# Fitting a minibinder to a DUF3168 domain-containing protein

A site that mixes hydrophobic side chains, exposed backbone and charges poses a chemical problem: a binder must cover the greasy parts without stranding polar groups away from water. The target here, a DUF3168 domain-containing protein, presents such a surface across its strands and loops.

Target sequence: MSIYLDNNRKWHTAQWVRSQLLACEELQELVGDKIYPVIAPEETAGDYIIVYRSAYGRDRDKSGDTHSEAYVTVLCFSDDYDGSIELVKLVDAVLDGGRNDEVGKTMGWCETRATLDESEEGYSDGKFFQSLTFEIS

Starting minibinder, 69 residues: MEEIIEKVKKRLSEEDVELFIDFLAQIEEEYPGKQFSVKYIVRMYAKRLSERKRELMIEALEEYLEENQ

The two are predicted to dock like this:
Amino acid sequence: MSIYLDNNRKWHTAQWVRSQLLACEELQELVGDKIYPVIAPEETAGDYIIVYRSAYGRDRDKSGDTHSEAYVTVLCFSDDYDGSIELVKLVDAVLDGGRNDEVGKTMGWCETRATLDESEEGYSDGKFFQSLTFEIS
Amino acid sequence: MEEIIEKVKKRLSEEDVELFIDFLAQIEEEYPGKQFSVKYIVRMYAKRLSERKRELMIEALEEYLEENQ
Repeated sequence: MSIYLDNNRKWHTAQWVRSQLLACEELQELVGDKIYPVIAPEETAGDYIIVYRSAYGRDRDKSGDTHSEAYVTVLCFSDDYDGSIELVKLVDAVLDGGRNDEVGKTMGWCETRATLDESEEGYSDGKFFQSLTFEIS
Repeated sequence: MEEIIEKVKKRLSEEDVELFIDFLAQIEEEYPGKQFSVKYIVRMYAKRLSERKRELMIEALEEYLEENQ
């Protein structure tokens, strides 16, 4: 699959992020294939991850006039706090730490880079969550 | 969906309403033909907002639910 044949590569930044996370065996052991774009199925149980493009986050101090950059947010949900921390540490290692660089090169994304821009944690509806926002370049 | 958008328009700026509508469009793009409850959509969207905007979104949802029970 050659993503570099697509002239609208920035519109696929969330797909790239999701593919990097899906390639991580440690994440697969924790959430299986429950890494969803935009929103999770309503009945999703256990721990899961959501990935979405967040250029519309409208924090002007953070996103600025970003006609040259894309931002992708990863939400990690768990039934307990330690679980949410375990997930977010792996996500950070994969994306910001470059842990899956070899997988990215194999998939033809060799010049794509994620840099951690923002993080937040919270609790809602019985789930602890960790939110990481990455600048994709 | 129009009904919840009207409740959101009462409470948030045009810019914020456009962001919510874009979220709805992304759901339709990623999950064509799937139905999510309005309550779930709004709750999931609110988690990505600042505290003040989150409160306003939840107020919109509460009014919507009162009218549609």

All structures and outcomes here are computed, and none is measured in an assay. Each trial modifies the best design so far, called the current lead, and is compared with it. Substitutions are always in the binder, and target residues are identified as such.

## Trial 1: Glu30Ser/Arg54Pro

Glu30 in helix 2 rests against target Pro37, and Arg54 in helix 4 forms a salt bridge with target Glu120. Is this variant predicted to lose affinity?

Yes, predicted affinity is lost, and the starting design stays. The variant cannot be placed reliably on the target. Proline may disrupt helix 4 as well as remove the charge, but its effect cannot be separated from serine's.

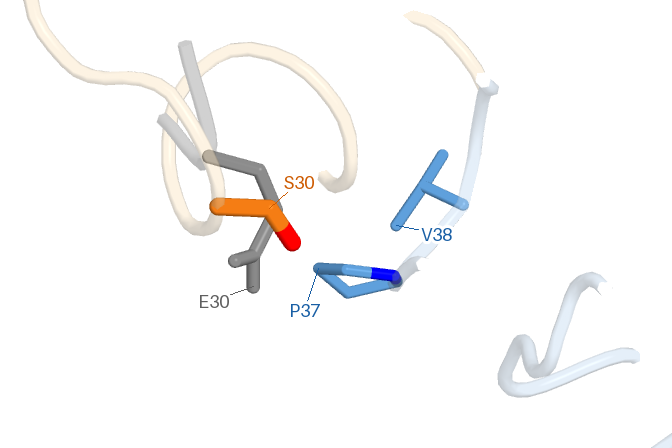
Glu30Ser near target Pro37 and Val38, with the old side chain gray, the new one orange and target residues blue. Throughout, dashed lines are the polar contacts of just the one model drawn; some don't hold up in repeat predictions, and the text doesn't count them.

## Trial 2: Tyr31Phe/Arg48Glu

Loop residue Tyr31 touches target Pro37 and Ile39 and hydrogen-bonds to their backbone, while Arg48 in helix 3 lies against target Tyr52. In which direction, if any, does modelled binding move?

Downward: modelled binding deteriorates, so neither substitution is kept. No dependable bound arrangement emerges. Removing the tyrosine hydroxyl, reversing the charge at 48, or both could be responsible.

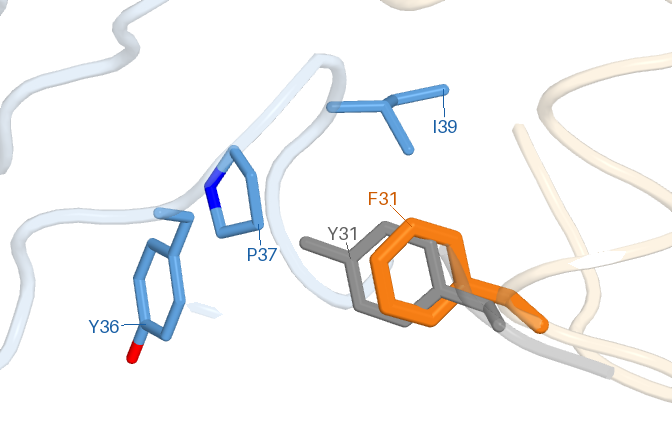
Tyr31Phe, overlaid on the earlier pose, near target Tyr36, Pro37 and Ile39.

## Trial 3: Gln26Met

Gln26 in helix 2 leans on target Val38. What does methionine here do to predicted affinity?

It leaves predicted affinity about the same, and the current lead stands. Met26 also touches target Val38, suggesting that this contact depends more on reach than on polarity.

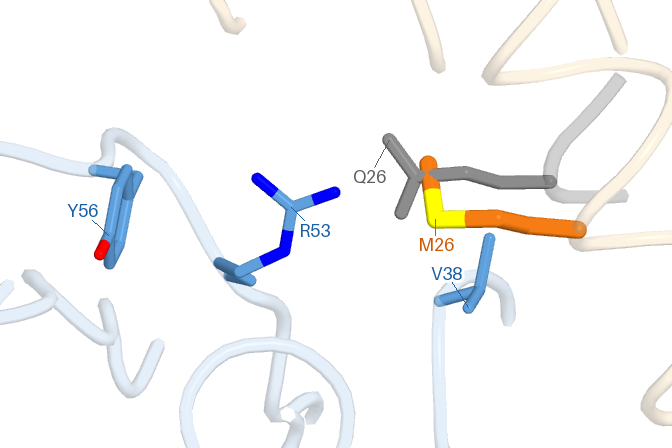
Gln26Met with target Val38, Arg53 and Tyr56.

## Trial 4: Glu15Phe/Phe36Gln

Glu15 in helix 2 has no persistent target contact, whereas loop residue Phe36 covers target Ile39 and Pro41. Is predicted affinity enhanced over the current lead?

No, it is predicted to diminish, and the pair is dropped. The variant's placement is uncertain. Putting a polar amide against hydrophobic side chains is a plausible cost, though Phe15 may contribute.

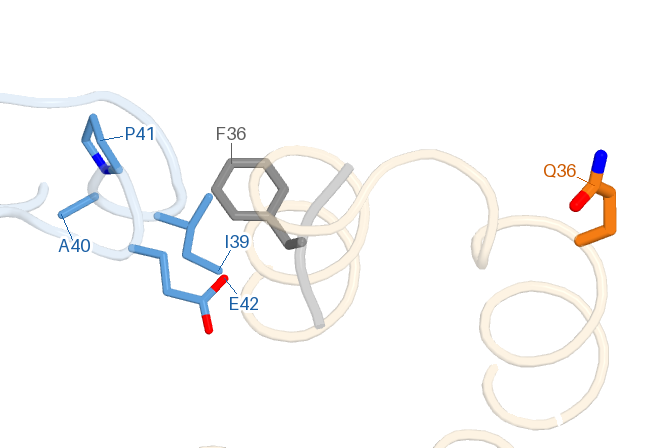
Phe36Gln, overlaid on the earlier pose, beside target Ile39 through Glu42.

## Trial 5: Glu15Gln

This substitution neutralizes Glu15, which lacks a regular partner on the target. Does the variant lose computed affinity?

No, computed affinity is roughly preserved, and the current lead is unchanged. Gln15 finds no lasting partner either, so the charge here seems to matter little.

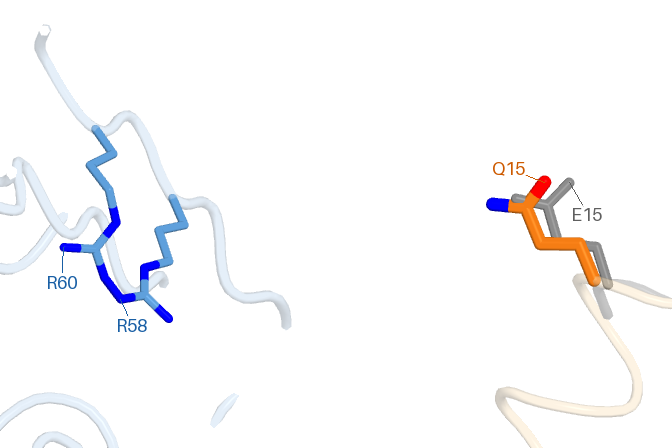
Glu15Gln with target Arg58 and Arg60.

## Trial 6: Leu19Gln

Leu19 in helix 2 sits against target Arg58. Which way, if at all, does glutamine shift predicted binding?

There is no clear predicted shift, so leucine stays. Gln19 touches target Ala55 instead, which suggests that this position can accommodate a polar side chain.

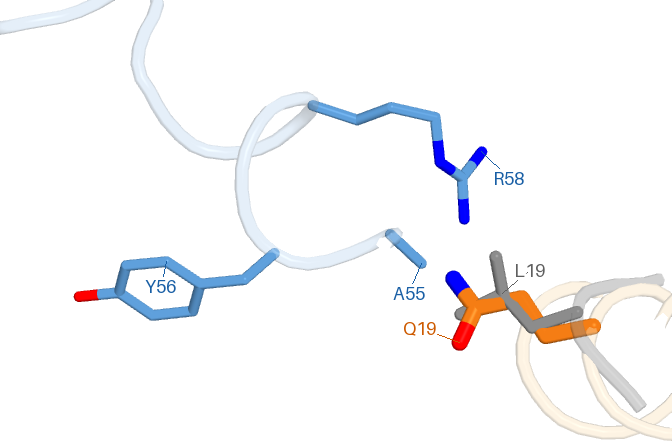
Leu19Gln near target Ala55, Tyr56 and Arg58.

## Trial 7: Ile27Tyr/Met44Gln

Ile27 in helix 2 and Met44 in helix 3 both press on target Ile39. What does replacing them do to expected affinity?

It raises expected affinity, and the variant becomes the current lead. Tyr27 stays against target Ile39, while Gln44 only grazes it. Binder Asp22 gains a salt bridge to target Arg53, and binder Gln26 now touches that arginine and hydrogen-bonds to its backbone. Meanwhile, binder Ser37 loses its hydrogen bonds to target Glu42, and binder Arg43 its salt bridge to target Asp125. The new polar contacts may outweigh those lost, but neither substitution can be credited alone.

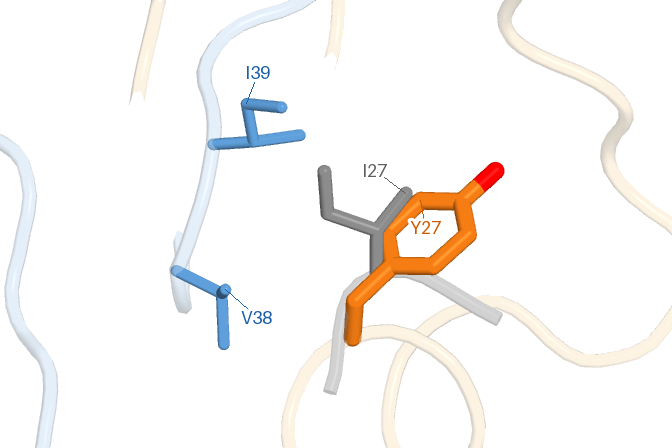
Ile27Tyr beside target Val38 and Ile39.

## Trial 8: Leu19Met

In the current lead, Leu19 contacts target Ala55. Does methionine enhance modelled affinity?

No, modelled affinity is diminished, and leucine is retained. Met19 merely brushes target Ser54. Leucine and the earlier glutamine both reach target Ala55, so losing that contact may matter, although glutamine was tried in a different design.

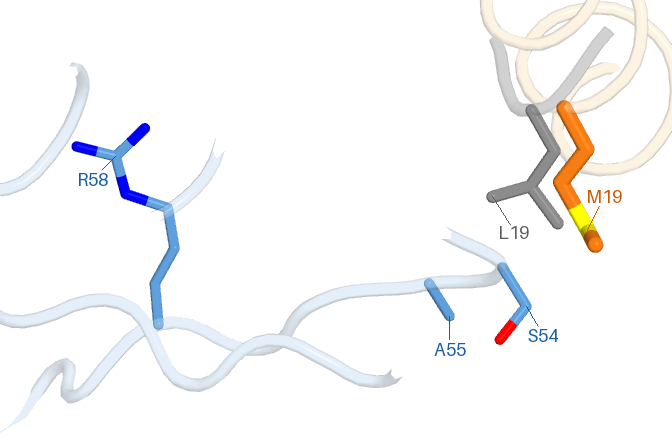
Leu19Met near target Ser54, Ala55 and Arg58.

## Trial 9: Tyr27Arg/Glu29Asp

Tyr27 lies on target Ile39, and Glu29, also in helix 2, just reaches target Gln15. Is the variant expected to lose affinity?

Yes, the expected loss is large, and the pair is discarded. No trustworthy pose is available. A charged arginine probably suits target Ile39 less well than isoleucine or a tyrosine ring does, and aspartate may also weaken the helix.

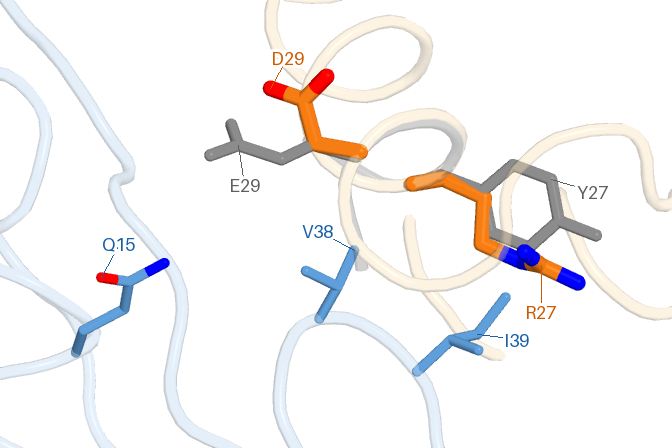
Tyr27Arg/Glu29Asp, overlaid on the earlier pose, with target Gln15, Val38 and Ile39.

## Trial 10: Phe23His/Glu30Asp/Arg48Lys

Phe23 in helix 2 contacts target Val38. Binder Glu30 touches target Pro37 and Val38 and hydrogen-bonds to target Gln15. Binder Arg48 hydrogen-bonds to the backbone of target Val38 and rests on target Tyr52 and Leu75. Where does predicted binding go?

Sharply downward in the prediction, so the current lead stays. The variant has no well-defined placement. Histidine is more polar than phenylalanine, aspartate is shorter than glutamate, and lysine lacks arginine's flat, hydrogen-bonding guanidinium group. Any of these differences could spoil the fit.

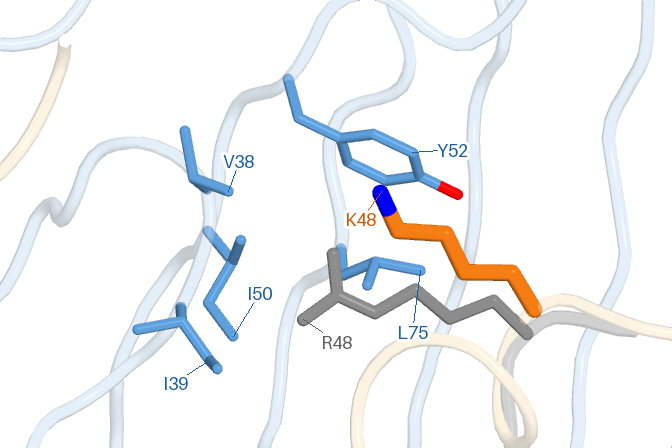
Arg48Lys, overlaid on the earlier pose, near target Val38, Tyr52 and Leu75.

## Trial 11: Gln26Glu/Arg48Asn

Gln26 touches target Val38 and Arg53, bonding to the latter's backbone. Binder Arg48 spans target Val38, Tyr52 and Leu75. What do these substitutions do to computed affinity?

They greatly reduce computed affinity and are not kept. Without a reliable pose, the cause is conjecture: asparagine may be too short to reach the target backbone, and glutamate cannot donate hydrogen bonds as glutamine's amide does.

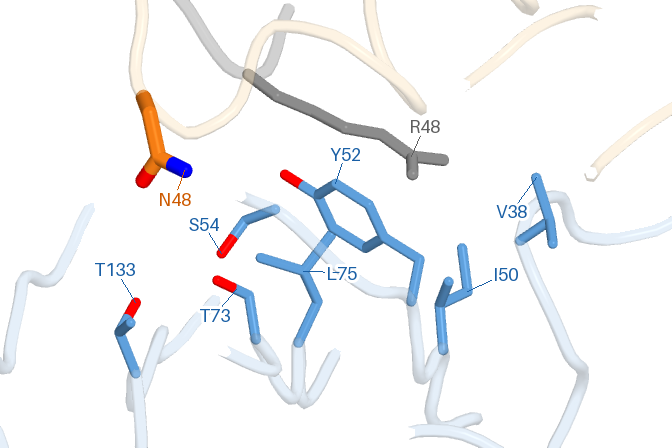
Arg48Asn, overlaid on the earlier pose, near target Val38, Ile50, Tyr52 and Leu75.

## Trial 12: Glu15Tyr

Glu15 still makes no sustained contact with the target. Does tyrosine enhance predicted affinity over the current lead?

Yes, predicted affinity is enhanced, and Tyr15 is carried forward. It lightly touches target Ala55, Tyr56 and Arg58. Since glutamine made little difference earlier, the ring's reach is a likelier cause than charge removal, though such faint contacts are thin evidence.

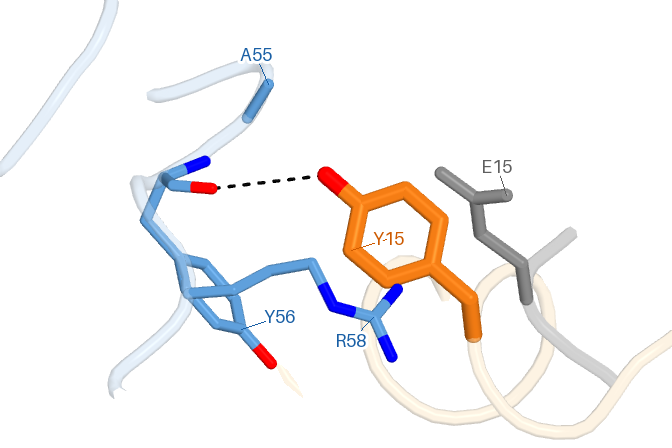
Glu15Tyr with target Ala55, Tyr56 and Arg58.

## Trial 13: Tyr40His

Tyr40 in helix 3 lies against target Ile39 and Glu42 and hydrogen-bonds to the backbone of target Ala40 and Glu42. Does the histidine variant lose modelled affinity?

Yes, modelled affinity falls steeply, and the current lead stands. His40 still bonds to target Ala40 and touches target Glu42, but gives up the latter's backbone bond and the contact with target Ile39. Binder Phe23 also leaves target Tyr52. In this design, the smaller ring may cover the target loop less well.

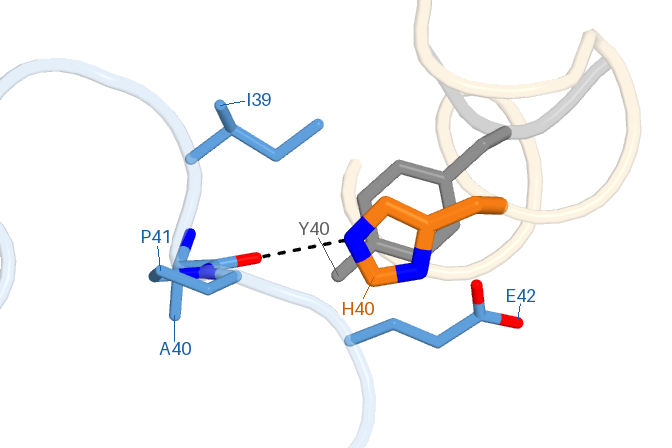
Tyr40His beside target Ile39, Ala40, Pro41 and Glu42.

## Trial 14: Lys47Tyr

Lys47 in helix 3 forms a salt bridge with target Asp125. In which direction, if any, does tyrosine move expected binding?

Downward: expected binding deteriorates greatly, and the variant is set aside. Tyr47 finds no stable contact, so in this pose the salt bridge is apparently surrendered for nothing.

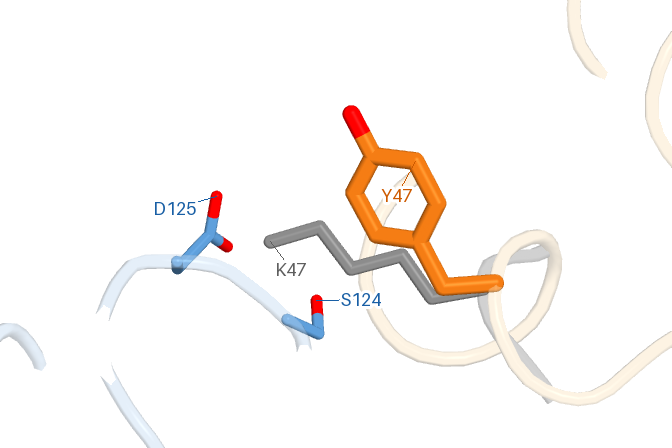
Lys47Tyr near target Ser124 and Asp125.

## Trial 15: Tyr27Ile/Arg43Lys/Lys47Tyr

Tyr27 touches target Ile39, Arg43 in helix 3 has no lasting target partner, and Lys47 pairs with target Asp125. What does this combination do to predicted affinity?

It raises predicted affinity, and the variant becomes the current lead. The binder shifts on the target. The restored Ile27 contacts target Ile39, and Lys43 takes over the salt bridge to target Asp125. Binder Tyr47 now nestles against target Phe77, Ser124 and Phe129, hydrogen-bonding to the serine's backbone.

Elsewhere, binder Tyr31 regains contact with target Ile39, and binder Ser37 again bonds to target Glu42. The polar links from binder Asp22 and Gln26 to target Arg53 disappear, as does the contact of binder Phe23 with target Tyr52.

Because Lys47Tyr alone fares poorly, its companions matter. Plausibly, Lys43 supplies the missing charge while the smaller Ile27 permits the shift, but their roles are not tested separately.

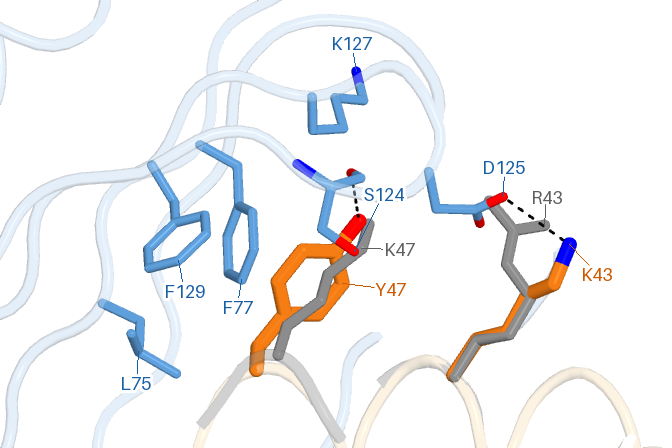
Lys47Tyr/Arg43Lys near target Phe77, Ser124, Asp125 and Phe129, with the old binder overlaid on the new pose.

## Trial 16: Arg48Trp

Arg48 hydrogen-bonds to the backbone of target Val38 and leans on target Tyr52. Does tryptophan enhance computed affinity?

No, computed affinity is much diminished, so arginine stays. Trp48 touches target Ile50, Tyr52, Thr73 and Leu75, and helix 2 gains contacts with target Tyr52 and Arg53. However, the backbone bond is gone, binder Gln44 loses its hydrogen bond to target Tyr48, and binder Arg54 leaves target Phe129. Broader hydrophobic contact apparently cannot replace well-placed polar interactions here.

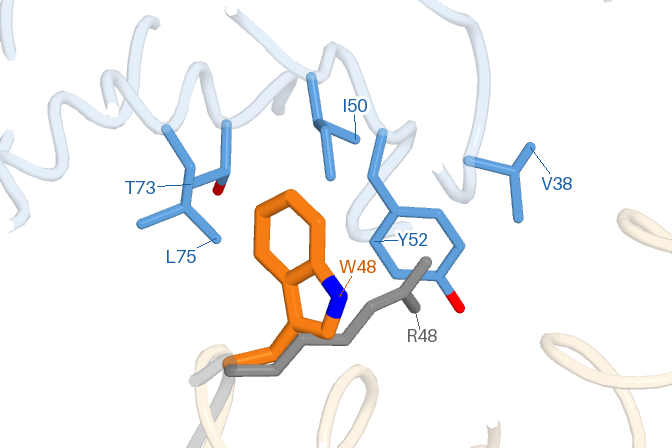
Arg48Trp among target Val38, Ile50, Tyr52, Thr73 and Leu75.

## Trial 17: Lys34Tyr/Phe36Tyr

In the binder's loop, Lys34 forms a salt bridge with target Glu43, and Phe36 covers target Ile39 and Pro41. Is this variant predicted to lose affinity?

Yes, a large loss is predicted, and neither substitution is adopted. Binder Tyr34 has no consistent contact, while binder Tyr36 keeps phenylalanine's partners. The missing salt bridge is a likely cause, though the added hydroxyl at 36 could also carry a cost.

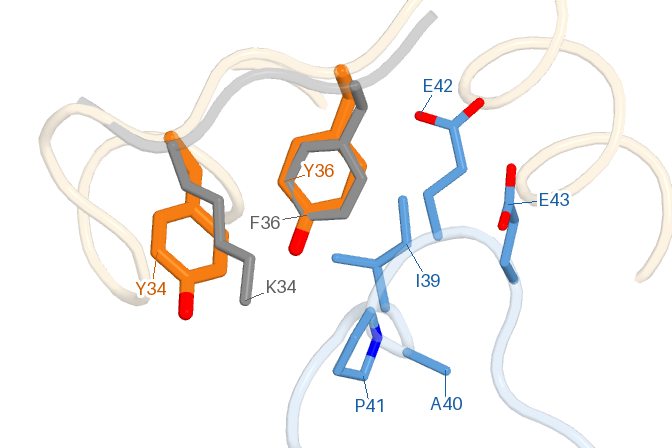
Lys34Tyr/Phe36Tyr alongside target Ile39 through Glu43.

## Trial 18: Glu2Phe/Tyr40His

Glu2 in helix 1 has no regular target contact. Binder Tyr40 lies along target Ile39 through Glu42, bonding to the backbone of target Ala40 and Pro41. Which way, if at all, does modelled binding move?

Upward: modelled binding improves, and both substitutions join the current lead. Phe2 gains no lasting contact. His40 touches target Ile39 and Glu42 and bonds to the backbone of target Ala40, as binder Gln44 now does too.

Tyr40His alone fares far worse in trial 13. The smaller ring may suit the shifted pose by making room for Gln44, or Phe2 may act indirectly. The contacts do not settle which.

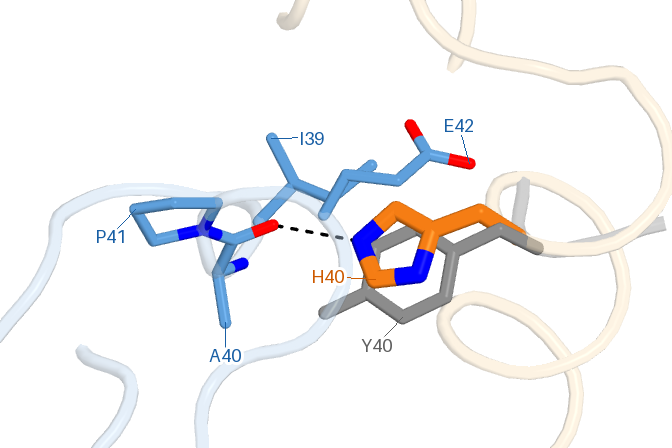
Tyr40His with target Ile39, Ala40, Pro41 and Glu42.

## The resulting design

The best design comes from trial 18 and is predicted to bind far better than the start. It carries Glu2Phe/Glu15Tyr/Tyr40His/Arg43Lys/Met44Gln/Lys47Tyr, and its interface is modelled with confidence.

Final sequence: MFEIIEKVKKRLSEYDVELFIDFLAQIEEEYPGKQFSVKHIVKQYAYRLSERKRELMIEALEEYLEENQ

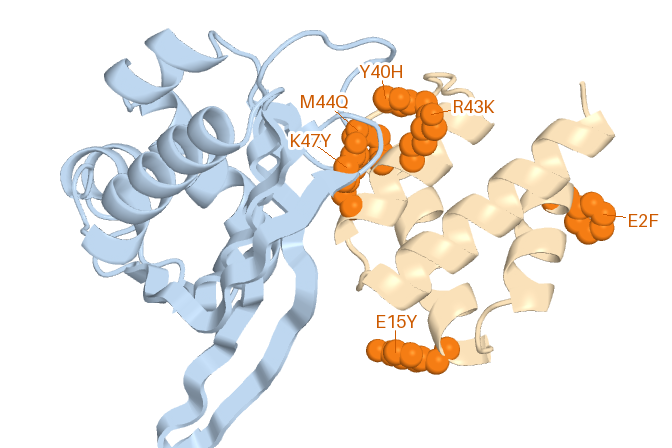
The whole final complex, with the target pale blue, the binder pale orange and side chains that differ from the start as orange spheres.

## What this target wants from a binder

The predictions favor hydrophobic cover over target Pro37, Val38 and Ile39, supplied by binder Phe23, Ile27, Tyr31 and Phe36 and flanked by the long side chains of Gln26 and Glu30. They also favor hydrogen bonds to the backbone from target Pro37 to Ala40, made by binder Tyr31, His40, Gln44 and Arg48, while binder Ser37 engages target Glu42.

At the neighboring patch, they favor binder Tyr47 against target Phe77 and Phe129, in a design where binder Lys43 pairs with target Asp125. Tyrosine at binder position 15 helps when introduced, although it has no sustained contact in the final complex.

Variants that replace binder Arg48, put a charge at 27 or an amide at 36, or remove Lys34 all fare worse, though most carry other substitutions too. The predictions thus argue against trading a salt bridge or backbone hydrogen bond for bulk alone. They also favor judging binder positions 40 and 47 in context, since histidine and tyrosine, respectively, are costly when tried singly yet belong to the best design.